The binder covered a largely helical surface of a STAS domain-containing protein from Rhodospirillales, where a patch of hydrophobic side chains is bordered by acidic residues and a loop bearing a tyrosine.

Target sequence: MKYQVSEKGNTATARISGQMTFSDRGEVSGLALALTRGNLPEIVVDLSAVEYIDSAGLGVLLILREAAQEKGRTITLTGMTGSVKEVLDLACFDTLFTFKS

Starting binder, a nanobody (VHH): QVQLQESGGGLVQAGGSLRLSCAASGTIDNIIAMGWYRQAPGKEREFVATISIFGGTIYADSVKGRFTISRDNAKNTVYLQMNSLKPEDTAVYYCAVIRFGPRRRSRPKRYWGQGTQVTVSS

Predicted starting complex, target first:
């Protein structure tokens, strides 16, 4: 996967692109740090450019959720469509994350 | 190929309890959720409960507060504890597993067990 982190107002946003298929990424620790080091209260993960996600990719999202929770931050998933939306729905991620269309 | 073996069905009086089990074997990598559906005679199969491998649970409104879904990751087994059973709960209960198929970039698919009968007498 590729990602870009930006900060605006009270929100740190990660825009993820490509495929989310790798379970043990050195990149996920860096992404979690980049999203949380700015001390912003809101974290958004934008999945609109994600082409495909599997069980390993779901694990990445859960690591980000735990990192946000450890620092008392909110985390929202946005932009999911097509197969990504289907996978998140089947995994019951709406019980674990806030979804925003 | 994933194989599902259900057990724990039977006949019980209204107000009673049953615990269903479903063990998944064979190709069990890439499972993302396990759950239960049910089908009464002459009716469509309906959702009962699901649990993701990540711990999220969803219940049908008709069973909330009475049924509890749980999972044993070491055994790849899902359980459905059914309390305060009613005659309306009478159905064949099907285990379902949602997993990615063996092909790269496959969509997740639902795989079904053969079902176990639950009969609740008044």
């Amino acid at each position: 996967m590729k990602y870009q982190v930006s900060e605006k107002g009270n929100t740190a946003t990660a825009r993820i692109s490509g495929q989310m298929t790798f379970s043990d990424r050195g990149e996920v620790s860096g992404l979690a740090l980049a999203l949380t080091r700015g001390n912003l209260p809101e974290i958004v993960v934008d999945l609109s450019a994600v082409e495909y996600i599997d069980s390993a990719g779901l694990g990445v999202l859960l690591i980000l959720r735990e990192a946000a929770q450890e620092k008392g931050r909110t985390i929202t998933l946005t932009g999911m469509t097509g197969s990504v939306k289907e996978v998140l729905d089947l995994a019951c991620f709406d019980t674990l994350f806030t979804f925003k269309s | 190929q994933v194989q599902l073996q259900e057990s724990g069905g039977g006949l019980v009086q209204a107000g009673g309890s049953l615990r269903l089990s479903c063990a998944a074997s064979g190709t069990i990598d890439n499972i993302i959720a396990m759950g239960w559906y049910r089908q009464a005679p002459g009716k469509e199969r309906e959702f009962v409960a699901t649990i993701s491998i990540f711990g999220g649970t969803i219940y049908a409104d008709s069973v909330k507060g009475r049924f509890t879904i749980s999972r044993d990751n070491a055994k790849n087994t899902v359980y459905l504890q059914m309390n305060s059973l009613k005659p309306e709960d009478t159905a064949v209960y099907y285990c379902a597993v949602i997993r990615f198929g063996p092909r790269r970039r496959s969509r997740p698919k639902r795989y079904w067990g053969q079902g176990t009968q639950v009969t609740v007498s008044s």

Every structure and outcome here reflects a computed view of the interface, with nothing measured in a laboratory. Numbering runs sequentially along each chain, without an antibody scheme. Each variant was made from, and compared with, the best design up to that point, called the parent sequence.

The first variant combined F54H in CDR2 with I98E in CDR3. F54 had rested against target L58, L62 and F93, and I98 against target L90. The pair was predicted to reduce affinity and was discarded. No reliable binding geometry emerged. Both substitutions put polar groups at hydrophobic contacts, so either could have been responsible.

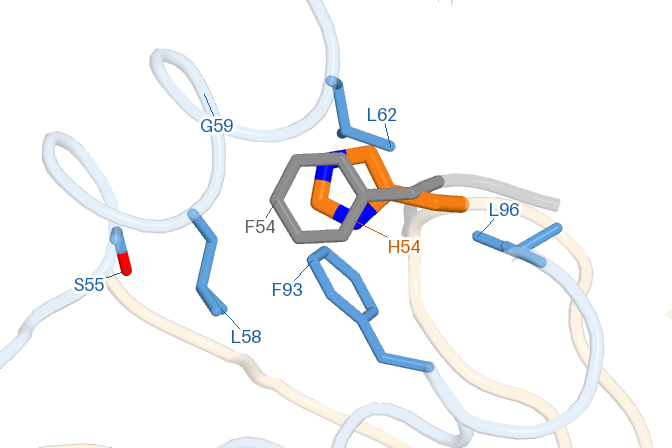
F54H is shown near target L58, L62 and F93, with the old side chain gray, the new one orange and target residues blue. Here and below, any dashes link polar atoms that lie close in one sampled model; the text goes by what most predictions agree on, which may be fewer bonds.

A33F enlarged a CDR1 alanine that had only grazed target L90. Predicted binding dropped, and alanine stayed. The nanobody could not be placed with confidence, perhaps because a phenyl ring needed more room than this position offered.

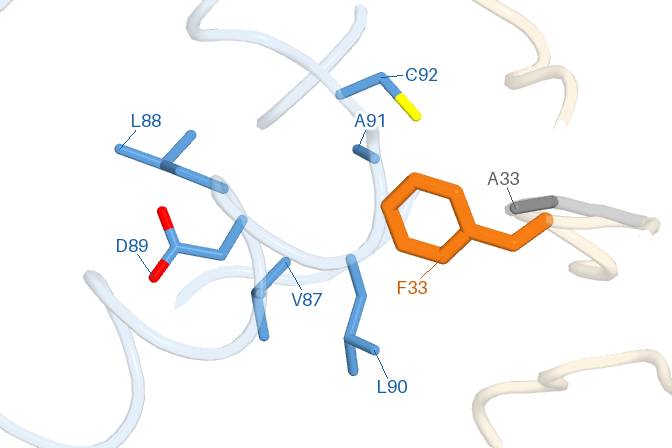
A33F is overlaid on the earlier design's pose, near target L90, A91 and C92.

R107S removed a CDR3 arginine that made marginal contact with target E86. It was expected to leave the complex about as stable as before, and was not adopted. Serine found no consistent partner, suggesting that the arginine contributed little in this parent sequence.

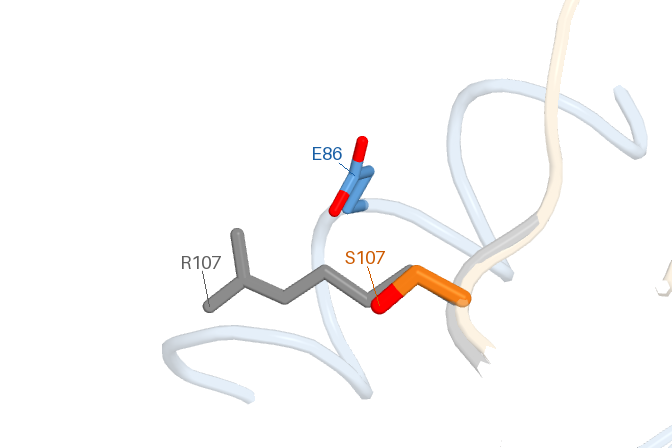
R107S is shown beside target E86.

F54M exchanged the ring lying against target L58, L62 and F93 for a flexible thioether chain. It was predicted to lower affinity, so phenylalanine remained. The modelled placement became uncertain. Since methionine is also nonpolar, the site probably rewarded a broad ring as well as hydrophobicity.

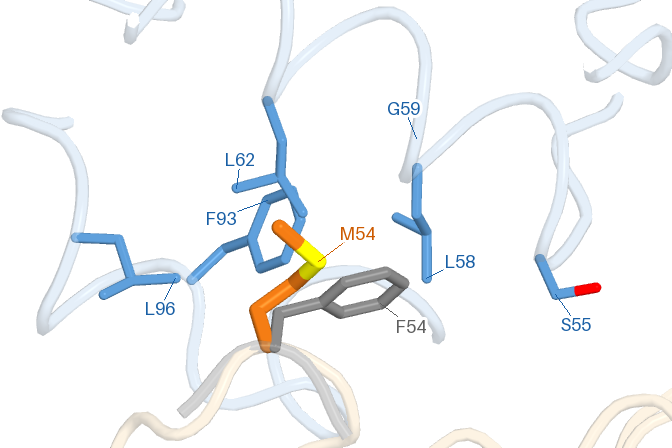
F54M is overlaid on the earlier design's pose, near target L58, L62 and F93.

The next variant paired I32Y in CDR1 with G56K in CDR2. I32 had brushed target S55, L58, V87, L90 and A91, while G56 lay at the edge of target C92, T95 and L96. Computed binding fell, and neither was kept. No dependable arrangement was found. Tyrosine may have crowded the interface, or lysine may have brought charge to a mostly nonpolar spot.

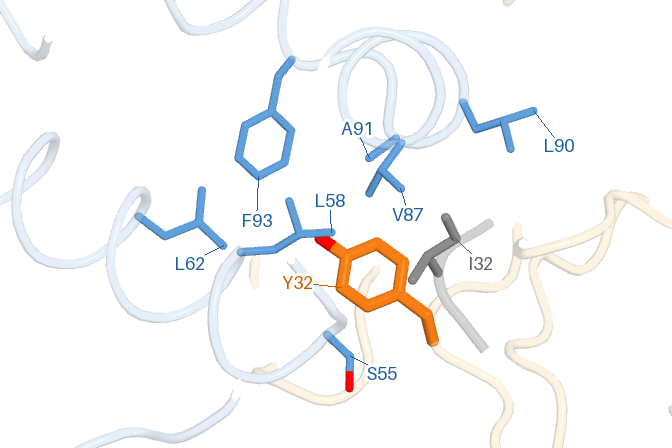
I32Y is shown among target S55, L58, V87, L90 and A91.

F54Y added a hydroxyl to the ring contacting target L58, L62 and F93, while R104P replaced a CDR3 arginine that just reached target Q19. Together they were expected to strengthen the complex, and both entered the parent sequence. Y54 kept the ring's partners and added target A91, whereas P104 made no steady contact. The extra reach or a stiffer CDR3 could have helped, but the two were not separated.

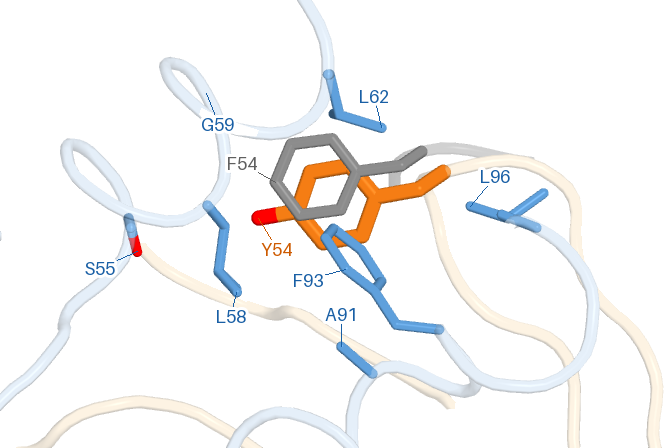
F54Y is shown with target L58, L62, A91 and F93.

S52Y replaced a CDR2 serine that hydrogen-bonded to the backbone of target A91 and sat against that residue and target C92. Relative to the new parent sequence, it was predicted to reduce affinity and was set aside. The complex had no well-defined geometry, plausibly because tyrosine could not fit so close to the target backbone.

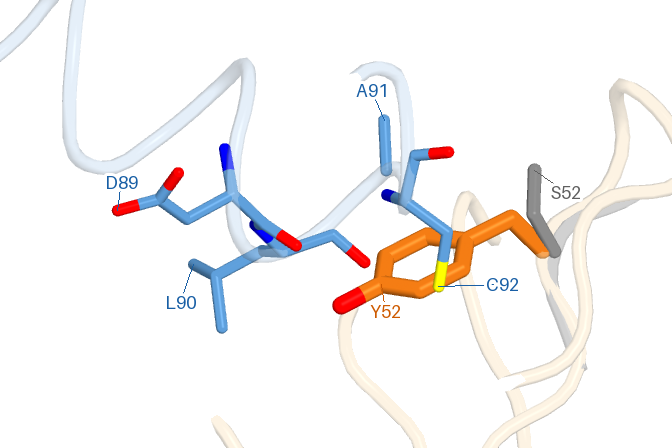
S52Y is overlaid on the earlier design's pose, near target A91 and C92.

I58V shortened a CDR2 side chain touching target C92, and S106T altered a CDR3 residue whose backbone hydrogen-bonded to target Y52. Predicted binding stayed about level, and the parent sequence was retained. Both interactions survived, although binder F100 lost contact with target S55. These conservative substitutions apparently preserved what mattered locally.

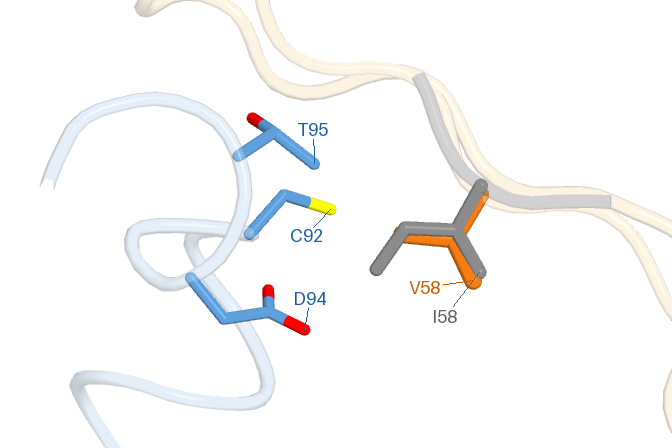
I58V is shown near target C92, D94 and T95.

I32T and S106A came next. I32 by now leaned on target L90, and S106 still made its backbone hydrogen bond to target Y52. The pair was expected to weaken the complex greatly and was rejected. No trustworthy placement remained. Because alanine can still form backbone hydrogen bonds, the smaller, more polar residue at position 32 was the likelier cause, though this was not isolated.

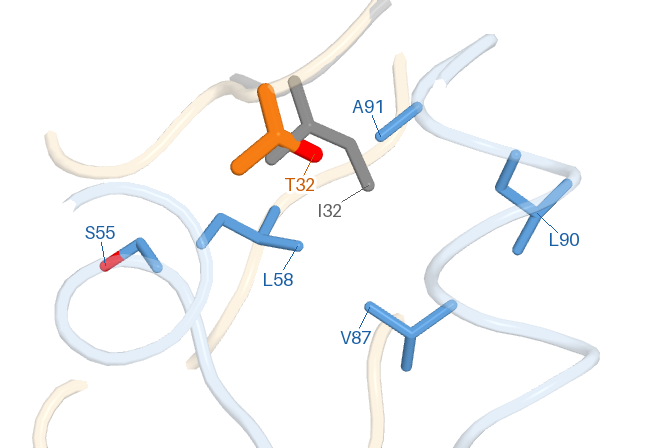
I32T is shown near target V87, L90 and A91.

F100K and R105K placed two lysines in CDR3. F100 had lain across target D54, S55 and V87, and R105 against target Q19 and Y52. The variant was predicted to lose affinity and was not carried forward. Its binding mode was unresolved. Lysine lacks both the aromatic face of phenylalanine and the flat guanidinium of arginine, so packing may have suffered at either site.

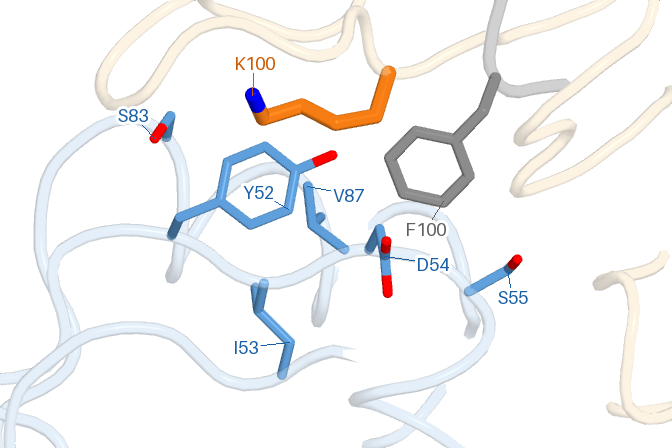
F100K is shown with target Y52, D54, S55 and V87.

I58R put a long, positively charged side chain where isoleucine had touched only target C92. Modelled binding rose, and R58 joined the parent sequence. Arginine kept that contact while forming a salt bridge with target D94 and a hydrogen bond to the backbone of target D89. Its ability to reach polar partners beyond the hydrophobic patch probably explained the gain.

The CDR3 contacts shifted too. Binder F100 reached target L58, and binder P104 met target Q19. Target Y52 gained a hydrogen bond with the backbone of binder G101, while losing its interactions with binder R105 and S106.

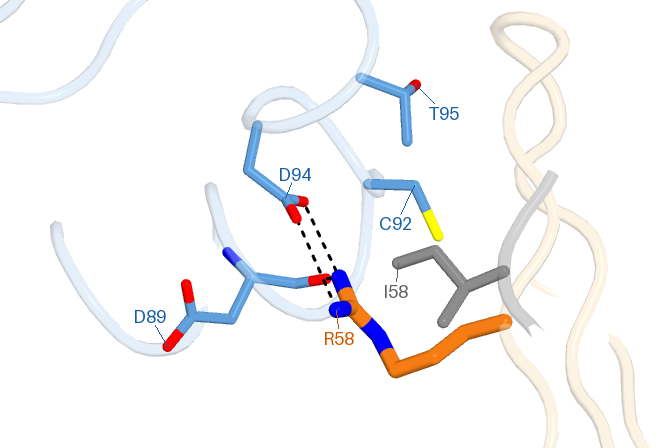
I58R is shown with target D89, C92, D94 and T95.

Y54F removed the hydroxyl from the ring against target L58, L62, A91 and F93, while G56L added a side chain where glycine had skimmed target C92 and T95. The pair was expected to stabilize the complex, and both were kept. F54 gave up the A91 contact, and L56 settled against target C92, F93 and L96. Leucine's added hydrophobic coverage was a plausible cause, although neither substitution was tested alone.

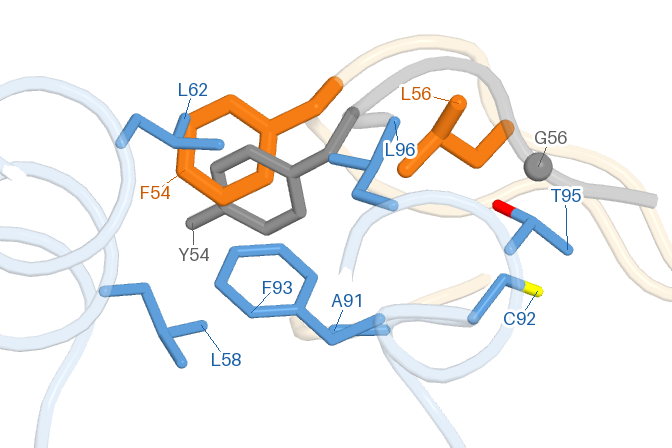
Y54F and G56L are shown with target L58, L62, C92, F93 and L96.

I32A trimmed a side chain that now contacted target L90 and A91. It was predicted to reduce affinity, so isoleucine stayed. Alanine held no consistent contact, and binder F100 lost one with target I53. This single substitution suggested that position 32 needed enough nonpolar bulk to reach the helix.

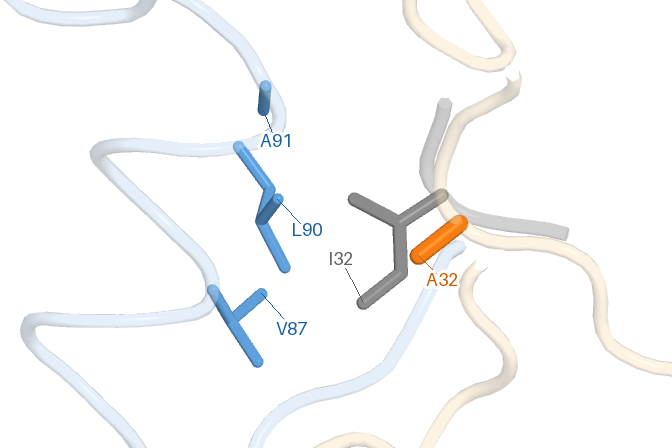
I32A is shown near target V87, L90 and A91.

R58I and R105T removed two arginines. R58 had engaged target D89, C92 and D94, and R105 by now shared a backbone-to-backbone hydrogen bond with target E51. Predicted binding dropped sharply, and both arginines were retained. I58 touched target C92 and T95 without the polar bonds, T105 had no stable partner, and binder F100 lost target I53 and L58. Undoing I58R probably accounted for part of the drop, and R105T may have added to it.

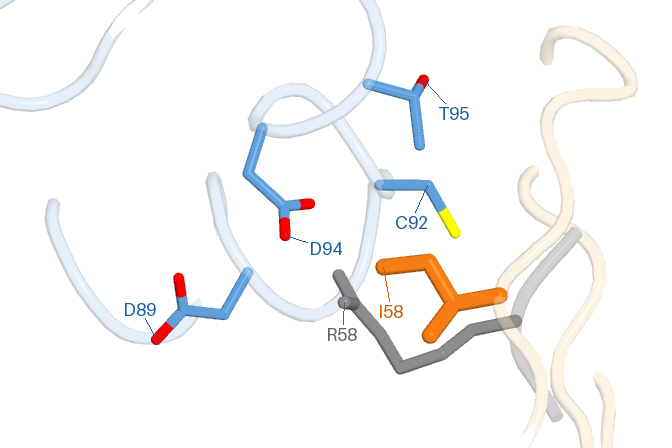
R58I is shown with target D89, C92, D94 and T95.

I32L reshaped the side chain against target L90 and A91, while R107P replaced an arginine that now formed a salt bridge with target E86. The pair was expected to leave the strength of the complex essentially unchanged, and the parent sequence stood. L32 added target V87 to its contacts, whereas P107 only grazed target S83 and E86. A gain may have offset a loss, or both substitutions may have mattered little.

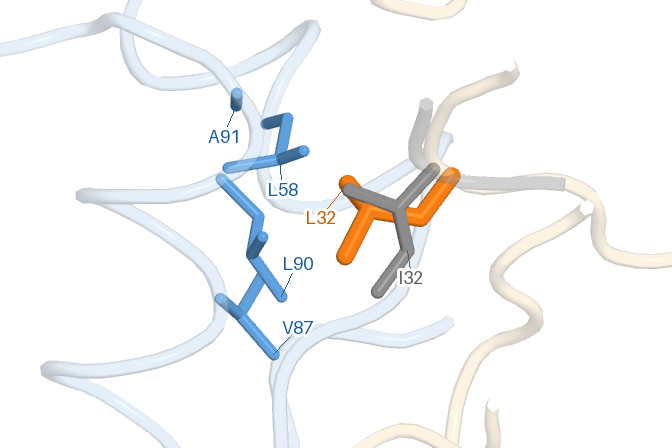
I32L is shown with target L58, V87, L90 and A91.

I32L was then paired with S52A. I32 had contacted target L90 and A91, and S52 had touched target A91 and hydrogen-bonded to its backbone. This variant was predicted to enhance affinity, and both substitutions were adopted. L32 again spanned target V87, L90 and A91, while A52 stayed against target A91 without the hydrogen bond. Leucine may have fitted better, or alanine may have been easier to bury than serine, but neither could be credited alone.

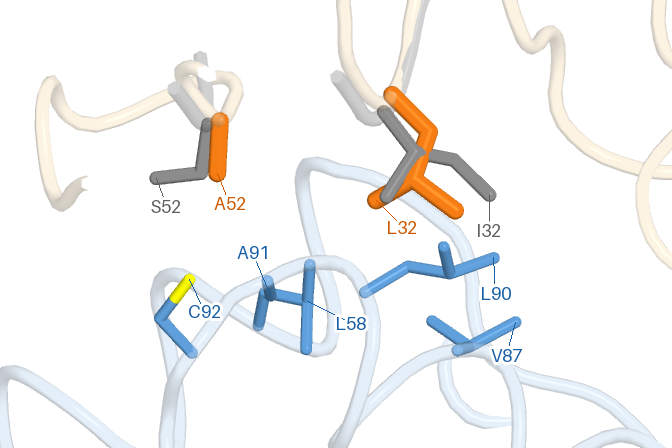
I32L and S52A are shown with target V87, L90, A91 and C92.

That variant was the best overall, with far better predicted binding than the starting nanobody. It carried I32L, S52A, G56L, I58R and R104P, with position 54 back at phenylalanine.

Final sequence: QVQLQESGGGLVQAGGSLRLSCAASGTIDNILAMGWYRQAPGKEREFVATIAIFGLTRYADSVKGRFTISRDNAKNTVYLQMNSLKPEDTAVYYCAVIRFGPRPRSRPKRYWGQGTQVTVSS

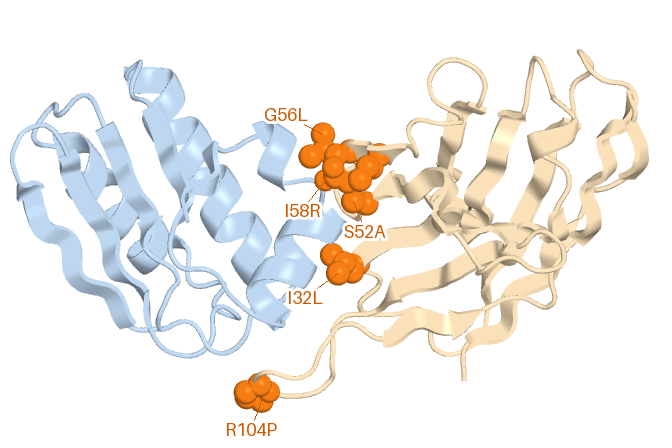
The whole final complex is shown with the target pale blue, the binder pale orange and the side chains that differ from the start as orange spheres.

Against this target, the predictions favored a closely fitted hydrophobic center. They preferred phenylalanine or tyrosine at binder position 54, facing target L58, L62 and F93, and leucine or isoleucine at position 32, facing target L90 and A91. Binder L56 extended the coverage to target C92 and L96, while positions 33 and 52 fared best when small. Binder I98 and F100 also contributed nonpolar contacts, although each was changed only alongside another residue.

Around that center, the predictions favored arginine at binder position 58, reaching target D94 and the backbone of target D89. In the final model, binder R107 and R110 paired with target E86, with less evidence of their importance, and the CDR3 backbone hydrogen-bonded to target E51 and Y52. The changes to avoid, by these predictions, were large rings at binder positions 33 and 52, alanine at 32 and methionine at 54. Paired substitutions also argued, less directly, against tyrosine or threonine at 32, histidine at 54, and charged side chains at 56, 98 or 100.